# Side-chain edits in a nanobody against an SgcJ/EcaC family oxidoreductase

The target is an SgcJ/EcaC family oxidoreductase from Actinomycetes.

Target sequence: MTALHASTPESVLSLLGTALAEGRPDDAASLYEPDAVFFYAPGTAPKTGRDEIRSALADLVAIHPTMHNDVLRTVVVGDIATVVNAWRIDGTRPDGRPIAMSAVSTDVLRRRADDSWAILIDDPWGVSR

Starting nanobody sequence, numbered sequentially along the chain: EVQLVESGGGLVQPGGSLTLSCAASGSDISFMSMAWYRQAPGKKRELVAGITFAYSTKYMDSVKGRFTISRDNAKNSVYLQMNSLRAEDTAVYYCAAAFLFLSLREGDMDYWGQGTLVTVSS

Folding the sequences together gives this model.
Amino acid sequence: MTALHASTPESVLSLLGTALAEGRPDDAASLYEPDAVFFYAPGTAPKTGRDEIRSALADLVAIHPTMHNDVLRTVVVGDIATVVNAWRIDGTRPDGRPIAMSAVSTDVLRRRADDSWAILIDDPWGVSR
Amino acid sequence: EVQLVESGGGLVQPGGSLTLSCAASGSDISFMSMAWYRQAPGKKRELVAGITFAYSTKYMDSVKGRFTISRDNAKNSVYLQMNSLRAEDTAVYYCAAAFLFLSLREGDMDYWGQGTLVTVSS
């Protein structure tokens, strides 16, 4: 079981989308730092820690999501990056009806010792607030 | 900001009926699982009824057959029809919501209303 390796800040978002679309919430969670925060629900306190973030990602997997990303800006300073991304998720509710949502996220990523990137702050609603 | 506002509480005689409403603003409830919780004085807050965003429902045992939860996503509202009310149904009733989460557990609720008081007494 090999951990995902995101070689650029933007590639973290691509790997995340693939993991979610393929129903792999553990792989999706591996893209987050152990100390990461995830503002999963709009306007609320973030999910923190591995169990909370993984649980939120597993619930997102339940709508069978297809994520579309349009990275608007990436800024890298040392081992910290910010990414502004216009995302769209299309999915299917458990009752079979379609669901679509979109926003502009702000994310903070941190370079790991193995030169891979991971999410430190995930705010899917950060610009939309 | 996401807000949940309950209404419809009041004083009612045993055997009577009330309909509670929960109006949401600031977000579309079609993305949310919704629940009614209640808390009587000196007691823990407890799940009364819930309805997931996939329309699956759950009720506490003591209200089954008497209470009905429903949602109207077009009106961004959730309702609790309470029939055959008993003194033990007296409590503050809270509307709660979980964003894109099928869980109805208290700790998984992301948003809470201020509550509406229901008093069942003769």

All structures and effects on binding described here are predicted by computation, and none has been measured.

## Contacts of the three binding loops

The first step puts asparagine in place of Phe31 in the binder's CDR1, and is predicted to be damaging. Phenylalanine rests against Ile99 and Met101 on a target strand, whereas the asparagine variant cannot be placed reliably on the target. A small polar amide is probably a poor partner for these hydrophobic side chains. The starting nanobody remains the parent sequence, on which the next edit is made.

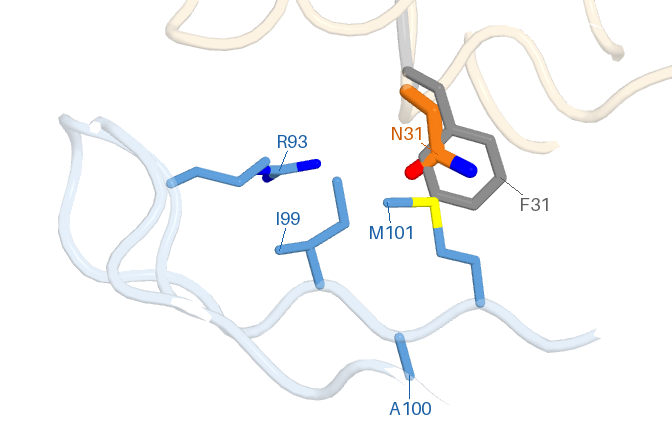
Asparagine (orange) in place of Phe31 (gray), with target residues in blue, including Ile99 and Met101. In every panel, a dashed line is a polar contact in that particular model; a bond that most other predictions lack is treated as absent in the text.

Aspartate in place of Phe53, in CDR2, is also predicted to be damaging. The original ring lies against the target's Ile63, Arg93 and Pro94, and without it the binding geometry is uncertain. Although aspartate could in principle pair with arginine, it seems unable to replace a broad nonpolar contact.

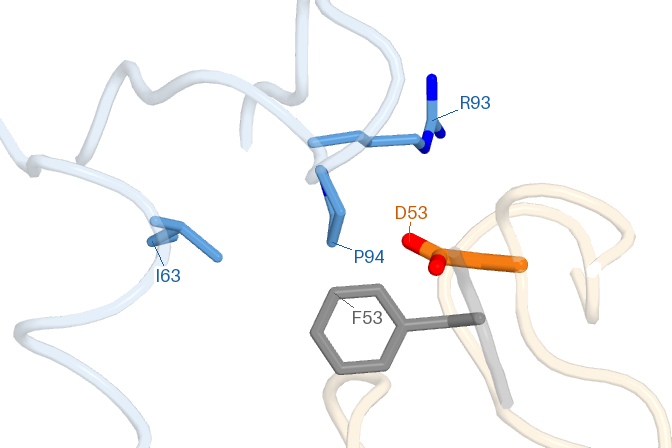
Aspartate in place of Phe53, with target Ile63, Arg93 and Pro94.

In CDR3, valine in place of Phe99 is predicted to be damaging. Phenylalanine spans the target's loop residues Tyr40, Ala41, Pro42 and Trp125, while valine yields no dependable model of the complex. Both are hydrophobic, so the reach or flat shape of the ring probably matters.

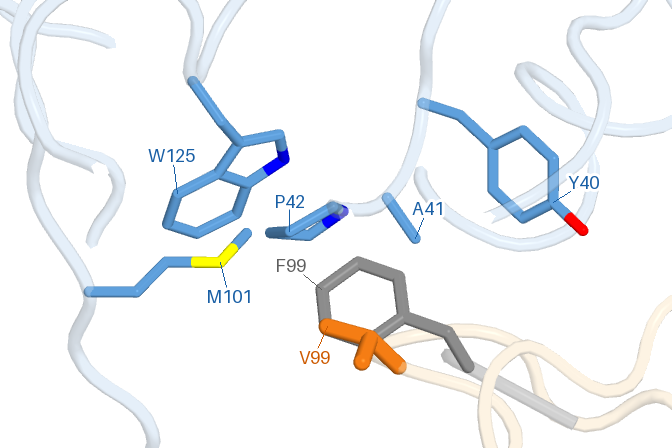
Valine in place of Phe99, with target Tyr40, Ala41, Pro42 and Trp125.

The next step, leucine in place of Tyr111 in CDR3, has a damaging predicted effect. Tyrosine hydrogen-bonds to the backbone of target Pro42 and leans on Thr44. The leucine variant has no well-defined placement, plausibly because its side chain offers neither a ring nor a hydrogen-bond donor.

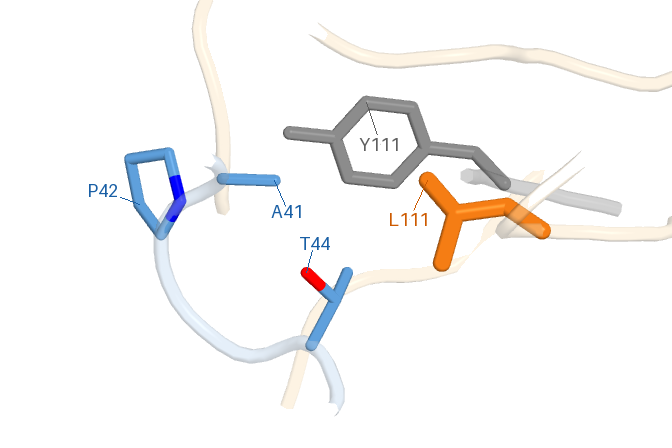
Leucine in place of Tyr111, with target Ala41, Pro42 and Thr44.

Lysine in place of Ala54, in CDR2, is predicted to be damaging as well. Alanine's methyl group sits against target Pro94, and with lysine the arrangement of the partners becomes doubtful. A long, positive side chain may fit poorly on a surface flanked by the target's Arg93 and Arg97. The parent sequence is still unchanged.

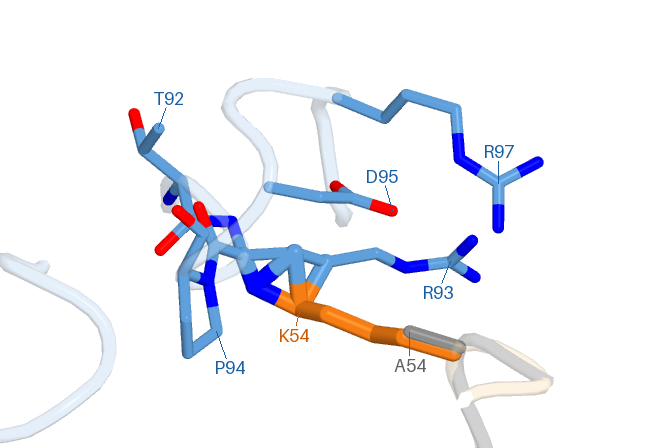
Lysine in place of Ala54 near target Arg93, Pro94 and Arg97, with the old binder superimposed on the new pose.

## The periphery of the CDR3 contact

Aspartate in place of Leu102 is predicted to be advantageous. Leucine lies against target Pro94, which aspartate only grazes, and the binder's Asp110 also loosens its contact with target Ala41. These losses do not explain the gain, although a charged group may simply suit a partly exposed position. Asp102 enters the parent sequence.

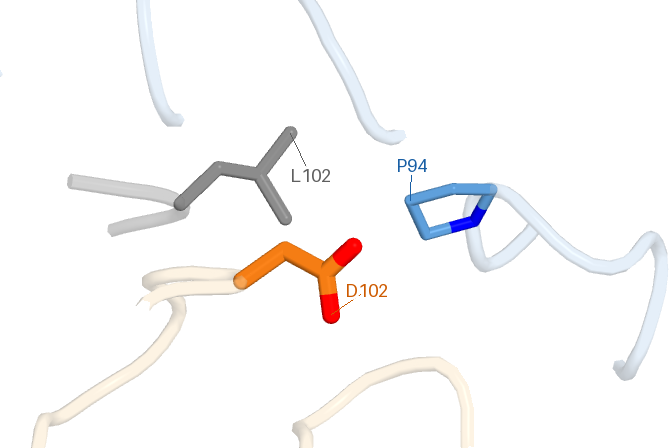
Aspartate in place of Leu102, with target Pro94.

On this new parent sequence, serine in place of Asp110 is predicted to be damaging. Either residue only brushes the target's Ala41 and Thr44, but with serine the binder's Phe99 loses its packing against target Tyr40. Aspartate may help through its charge or by supporting the shape of CDR3, and it is retained.

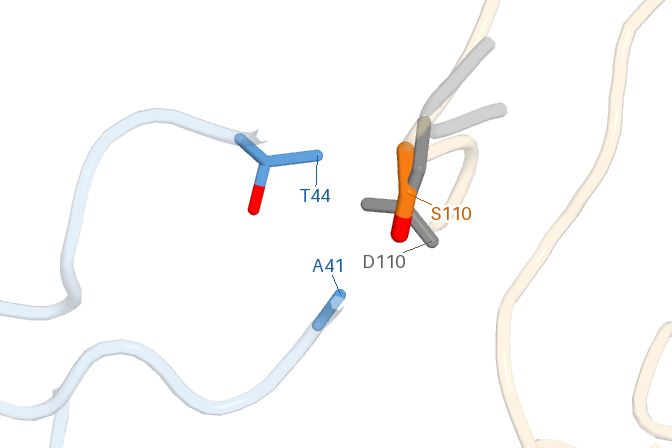
Serine in place of Asp110, with target Ala41 and Thr44.

Glycine in place of Phe101 is predicted to be tolerated, with essentially no change. The ring's contact with Asp59 on a target helix dwindles to a light touch. Elsewhere, binder Asp110 settles back against target Ala41, while binder Val2 loses its contact with target Pro42. The ring appears to offer little net benefit beside a carboxylate, but without a gain the edit is not adopted.

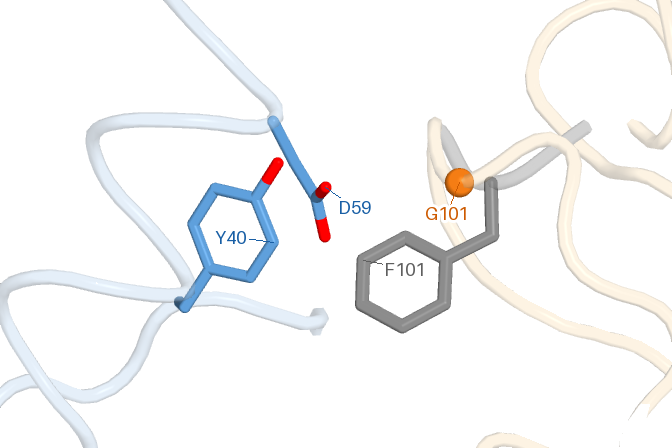
Glycine in place of Phe101, with target Tyr40 and Asp59.

## CDR1 and the flanks of CDR3

One step combines glycine in place of Ser27, serine in place of Phe31 and arginine in place of Asp110, and is predicted to be severely damaging. In the parent sequence, Ser27 skims target Pro42, Phe31 covers target Ile99 and Met101, and Asp110 lies at the edge of target Ala41 and Thr44. The variant gives no trustworthy complex. Earlier steps make positions 31 and 110 likely contributors, but the effects cannot be separated.

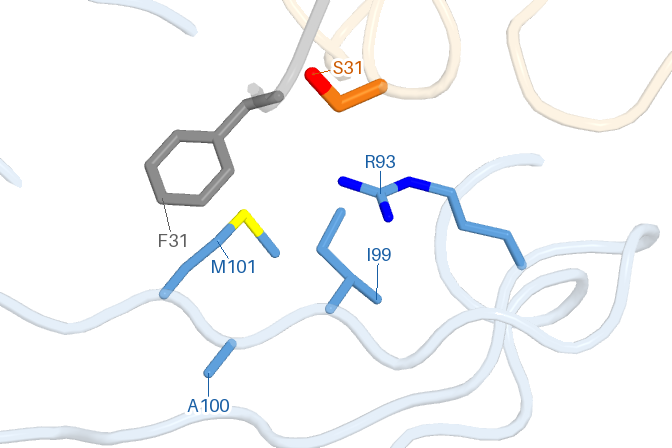
Serine in place of Phe31, with target Arg93, Ile99 and Met101.

Tryptophan in place of Asp102 is likewise predicted to be severely damaging. Aspartate has only a marginal contact with target Pro94, yet replacing it leaves the binder's position unresolved. Since aspartate also outperforms leucine, this position seems to prefer a small, charged side chain to hydrophobic bulk. Asp102 stays.

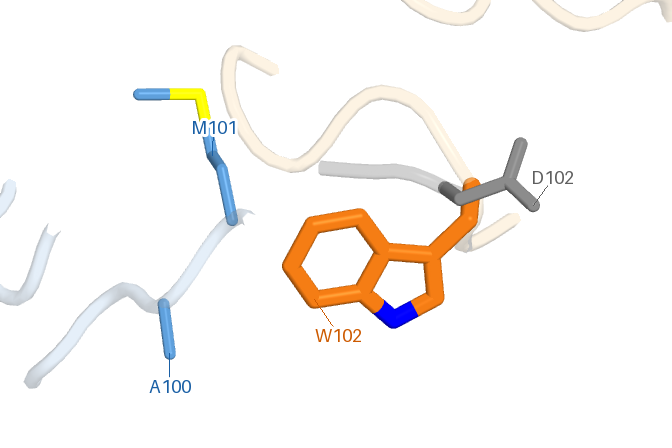
Tryptophan in place of Asp102 near target Ala100 and Met101, with the old binder superimposed on the new pose.

Lysine in place of Ala98, in CDR3, is predicted to be tolerated, with a neutral effect. Neither residue makes a persistent contact with the target, which is consistent with that result. The parent sequence keeps alanine.

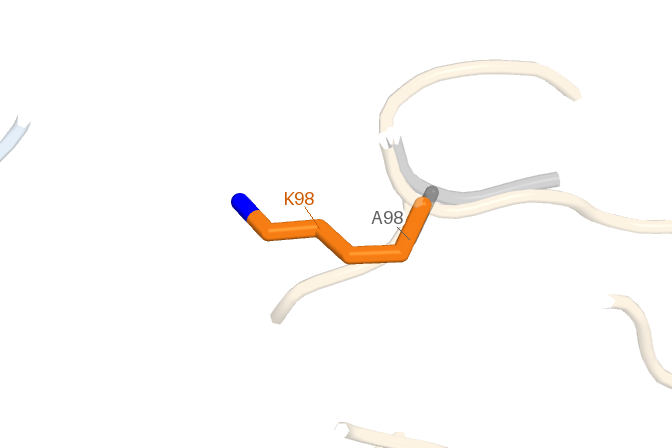
Lysine in place of Ala98, with no target residue near enough to show.

Together, aspartate in place of Ser30, leucine in place of Phe31 and lysine in place of Ala98 are predicted to be advantageous. Asp30 preserves serine's backbone hydrogen bond to target Arg93 and adds a salt bridge with it. Leu31 maintains the hydrophobic contact with target Ile99 and Met101, and Lys98 still has no steady partner. The salt bridge is a plausible source of the gain, though no variant isolates it. All three edits are carried forward.

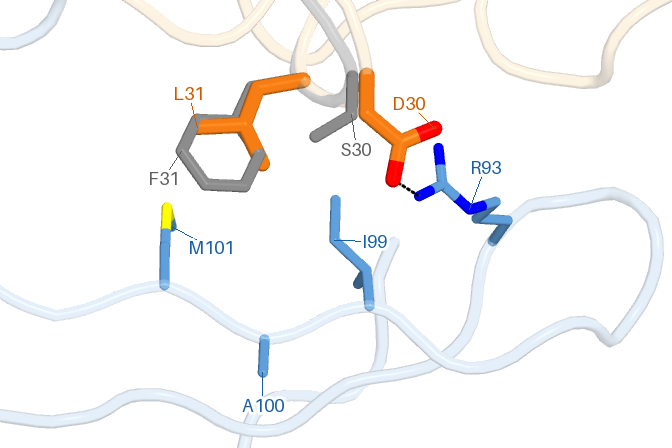
Aspartate in place of Ser30 and leucine in place of Phe31, with target Arg93, Ile99 and Met101.

## The aromatic face of CDR2

Phenylalanine in place of Leu31, aspartate in place of Phe53 and glycine in place of Tyr55 are jointly predicted to be severely damaging. Beforehand, Leu31 meets target Ile99 and Met101, Phe53 nestles among target Ile63, Arg93, Pro94 and Ile99, and Tyr55 lies along target Arg97. Afterwards, no binding mode can be assigned with confidence. Phenylalanine has already served at position 31, so removal of the CDR2 rings is the likelier cause.

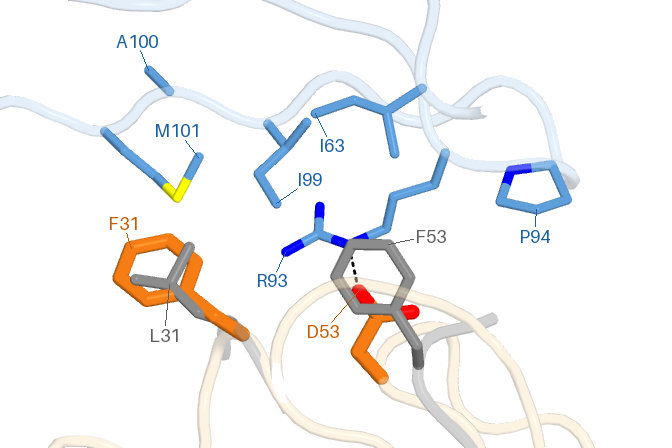
Aspartate in place of Phe53 and phenylalanine in place of Leu31, with target Ile63, Arg93, Pro94, Ile99 and Met101.

Tryptophan in place of Phe53 is predicted to be damaging. The indole reaches the same target residues as the phenyl ring, but the binder's neighboring Ala54 loses its contact with target Pro94. The larger ring may nudge the loop aside. Taken with the aspartate result, this suggests a site that selects for both hydrophobicity and size, and Phe53 is kept.

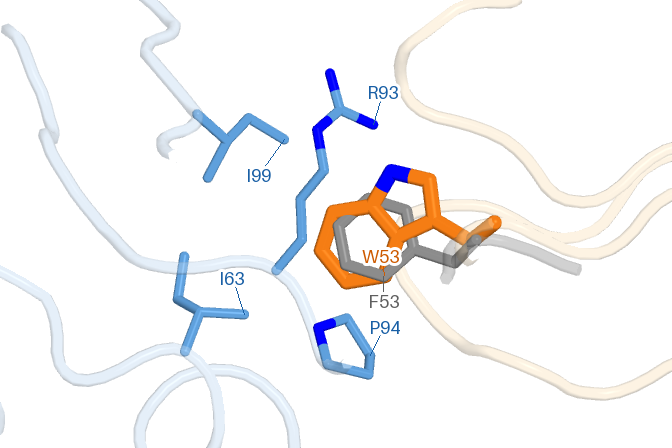
Tryptophan in place of Phe53, with target Ile63, Arg93, Pro94 and Ile99.

## CDR3 along the target's Pro42 loop and Asp59 helix

With valine in place of Tyr111, the predicted effect is severely damaging. Tyrosine hydrogen-bonds to the backbone of target Pro42 and rests against both Pro42 and Thr44, whereas valine holds no lasting contact with the target. Its short, branched side chain probably cannot reach this loop.

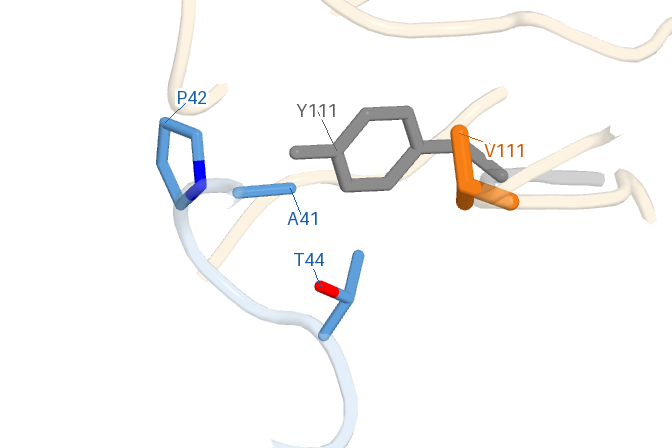
Valine in place of Tyr111, with target Ala41, Pro42 and Thr44.

Glutamine in place of Asp110 is also predicted to be severely damaging. The faint contacts with target Ala41 and Thr44 persist. Binder Tyr111 loses its packing against target Pro42, while binder Phe53 gains a backbone hydrogen bond to target Arg93. These shifts hardly account for so large an effect, but serine and glutamine both remove a negative charge, which may be what matters.

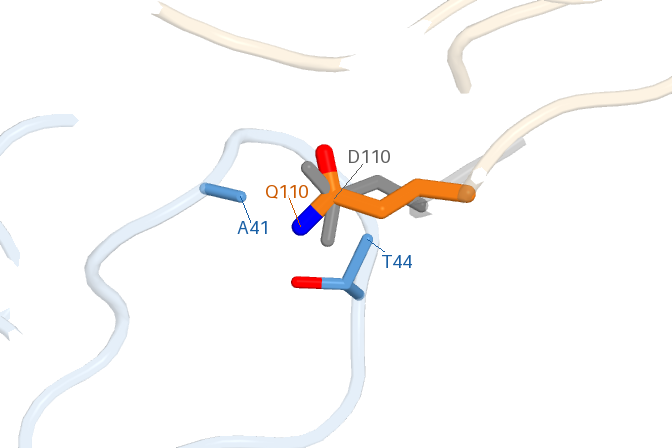
Glutamine in place of Asp110, with target Ala41 and Thr44.

Phenylalanine in place of Tyr111 is predicted to be damaging. The ring still meets target Thr44, but its hydrogen bond and packing with Pro42 disappear, as does the contact of binder Val2 with that proline. A new backbone hydrogen bond from binder Phe53 to target Arg93 and closer contact between binder Asp102 and target Pro94 do not compensate. Only the hydroxyl has been removed, so it probably helps secure this end of CDR3. The parent sequence retains Asp110 and Tyr111.

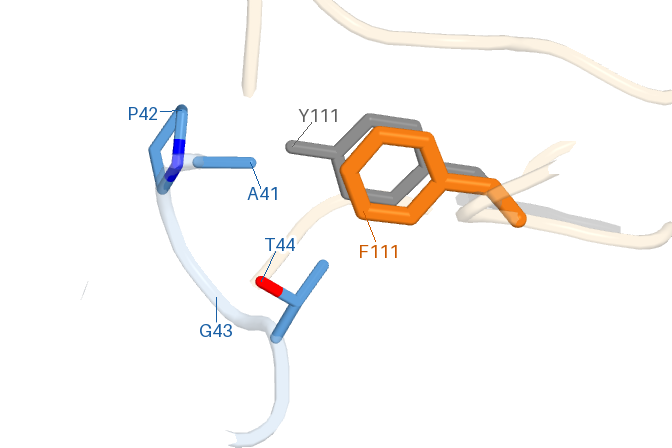
Phenylalanine in place of Tyr111, with target Ala41, Pro42, Gly43 and Thr44.

Glycine in place of Phe101, made on the current parent sequence, is predicted to be strongly advantageous. Glycine scarcely reaches target Asp59, where the ring lay, and binder Lys98 now forms a salt bridge with that aspartate. Target Arg97 gains a salt bridge with binder Asp30 and a backbone hydrogen bond with binder Phe53. Packing is lost between binder Val2 and target Pro42, and between binder Phe53 and target Arg93.

The same edit is merely tolerated without Asp30, Leu31 and Lys98. A reasonable inference is that removing the ring gives the lysine access to target Asp59, an opening that alanine cannot use. Gly101 is kept.

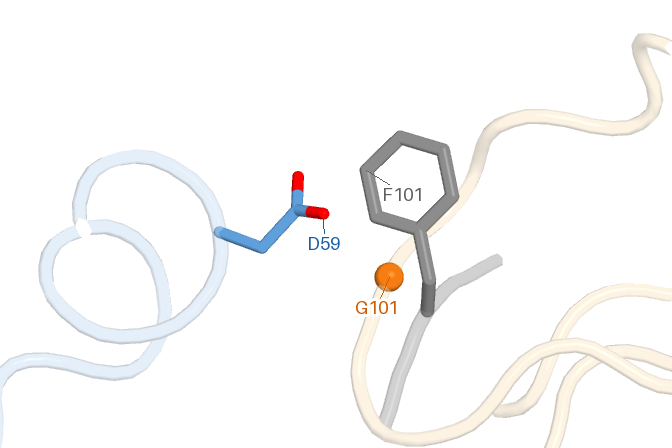
Glycine in place of Phe101, with target Asp59.

## The interface as a whole

The best design in the series carries Asp30, Leu31, Lys98, Gly101 and Asp102. Relative to the starting nanobody, this combination is predicted to be strongly advantageous, and its interface is modelled with confidence.

Final sequence: EVQLVESGGGLVQPGGSLTLSCAASGSDIDLMSMAWYRQAPGKKRELVAGITFAYSTKYMDSVKGRFTISRDNAKNSVYLQMNSLRAEDTAVYYCAAKFLGDSLREGDMDYWGQGTLVTVSS

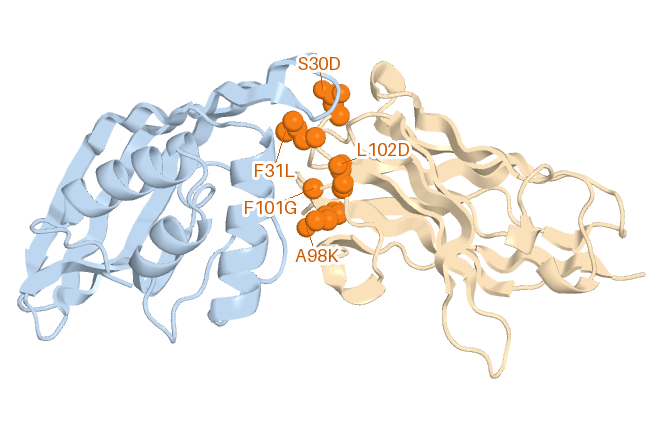
The final complex, with the target in pale blue, the binder in pale orange and side chains that differ from the start as orange spheres.

The predictions favor a binder with well-fitted hydrophobic contacts on both sides of the site. On one side, leucine or phenylalanine at position 31 covers target Ile99, and Phe53 sits among target Ile63, Pro94 and Ile99. A small Ala54 suits target Pro94, while Tyr55, never edited alone, lies along target Arg97. On the other side, Phe99 spans target Tyr40 to Pro42 and Trp125, and position 111 calls for tyrosine, whose hydroxyl reaches the backbone of target Pro42. The unedited Leu100 contacts target Tyr40 and Met101 and makes a backbone hydrogen bond to the former.

Around these contacts, the predictions favor complementary charges. Binder Asp30 pairs with target Arg93 and Arg97, and binder Asp110 with target Lys47. Binder Lys98, despite lying near the like charge of that lysine, pairs with target Asp59 when position 101 is glycine. The models disfavor small polar residues at positions 31 and 53, extra bulk at 53, 54 and 102, smaller side chains at 99 and 111, and loss of the negative charge at 110.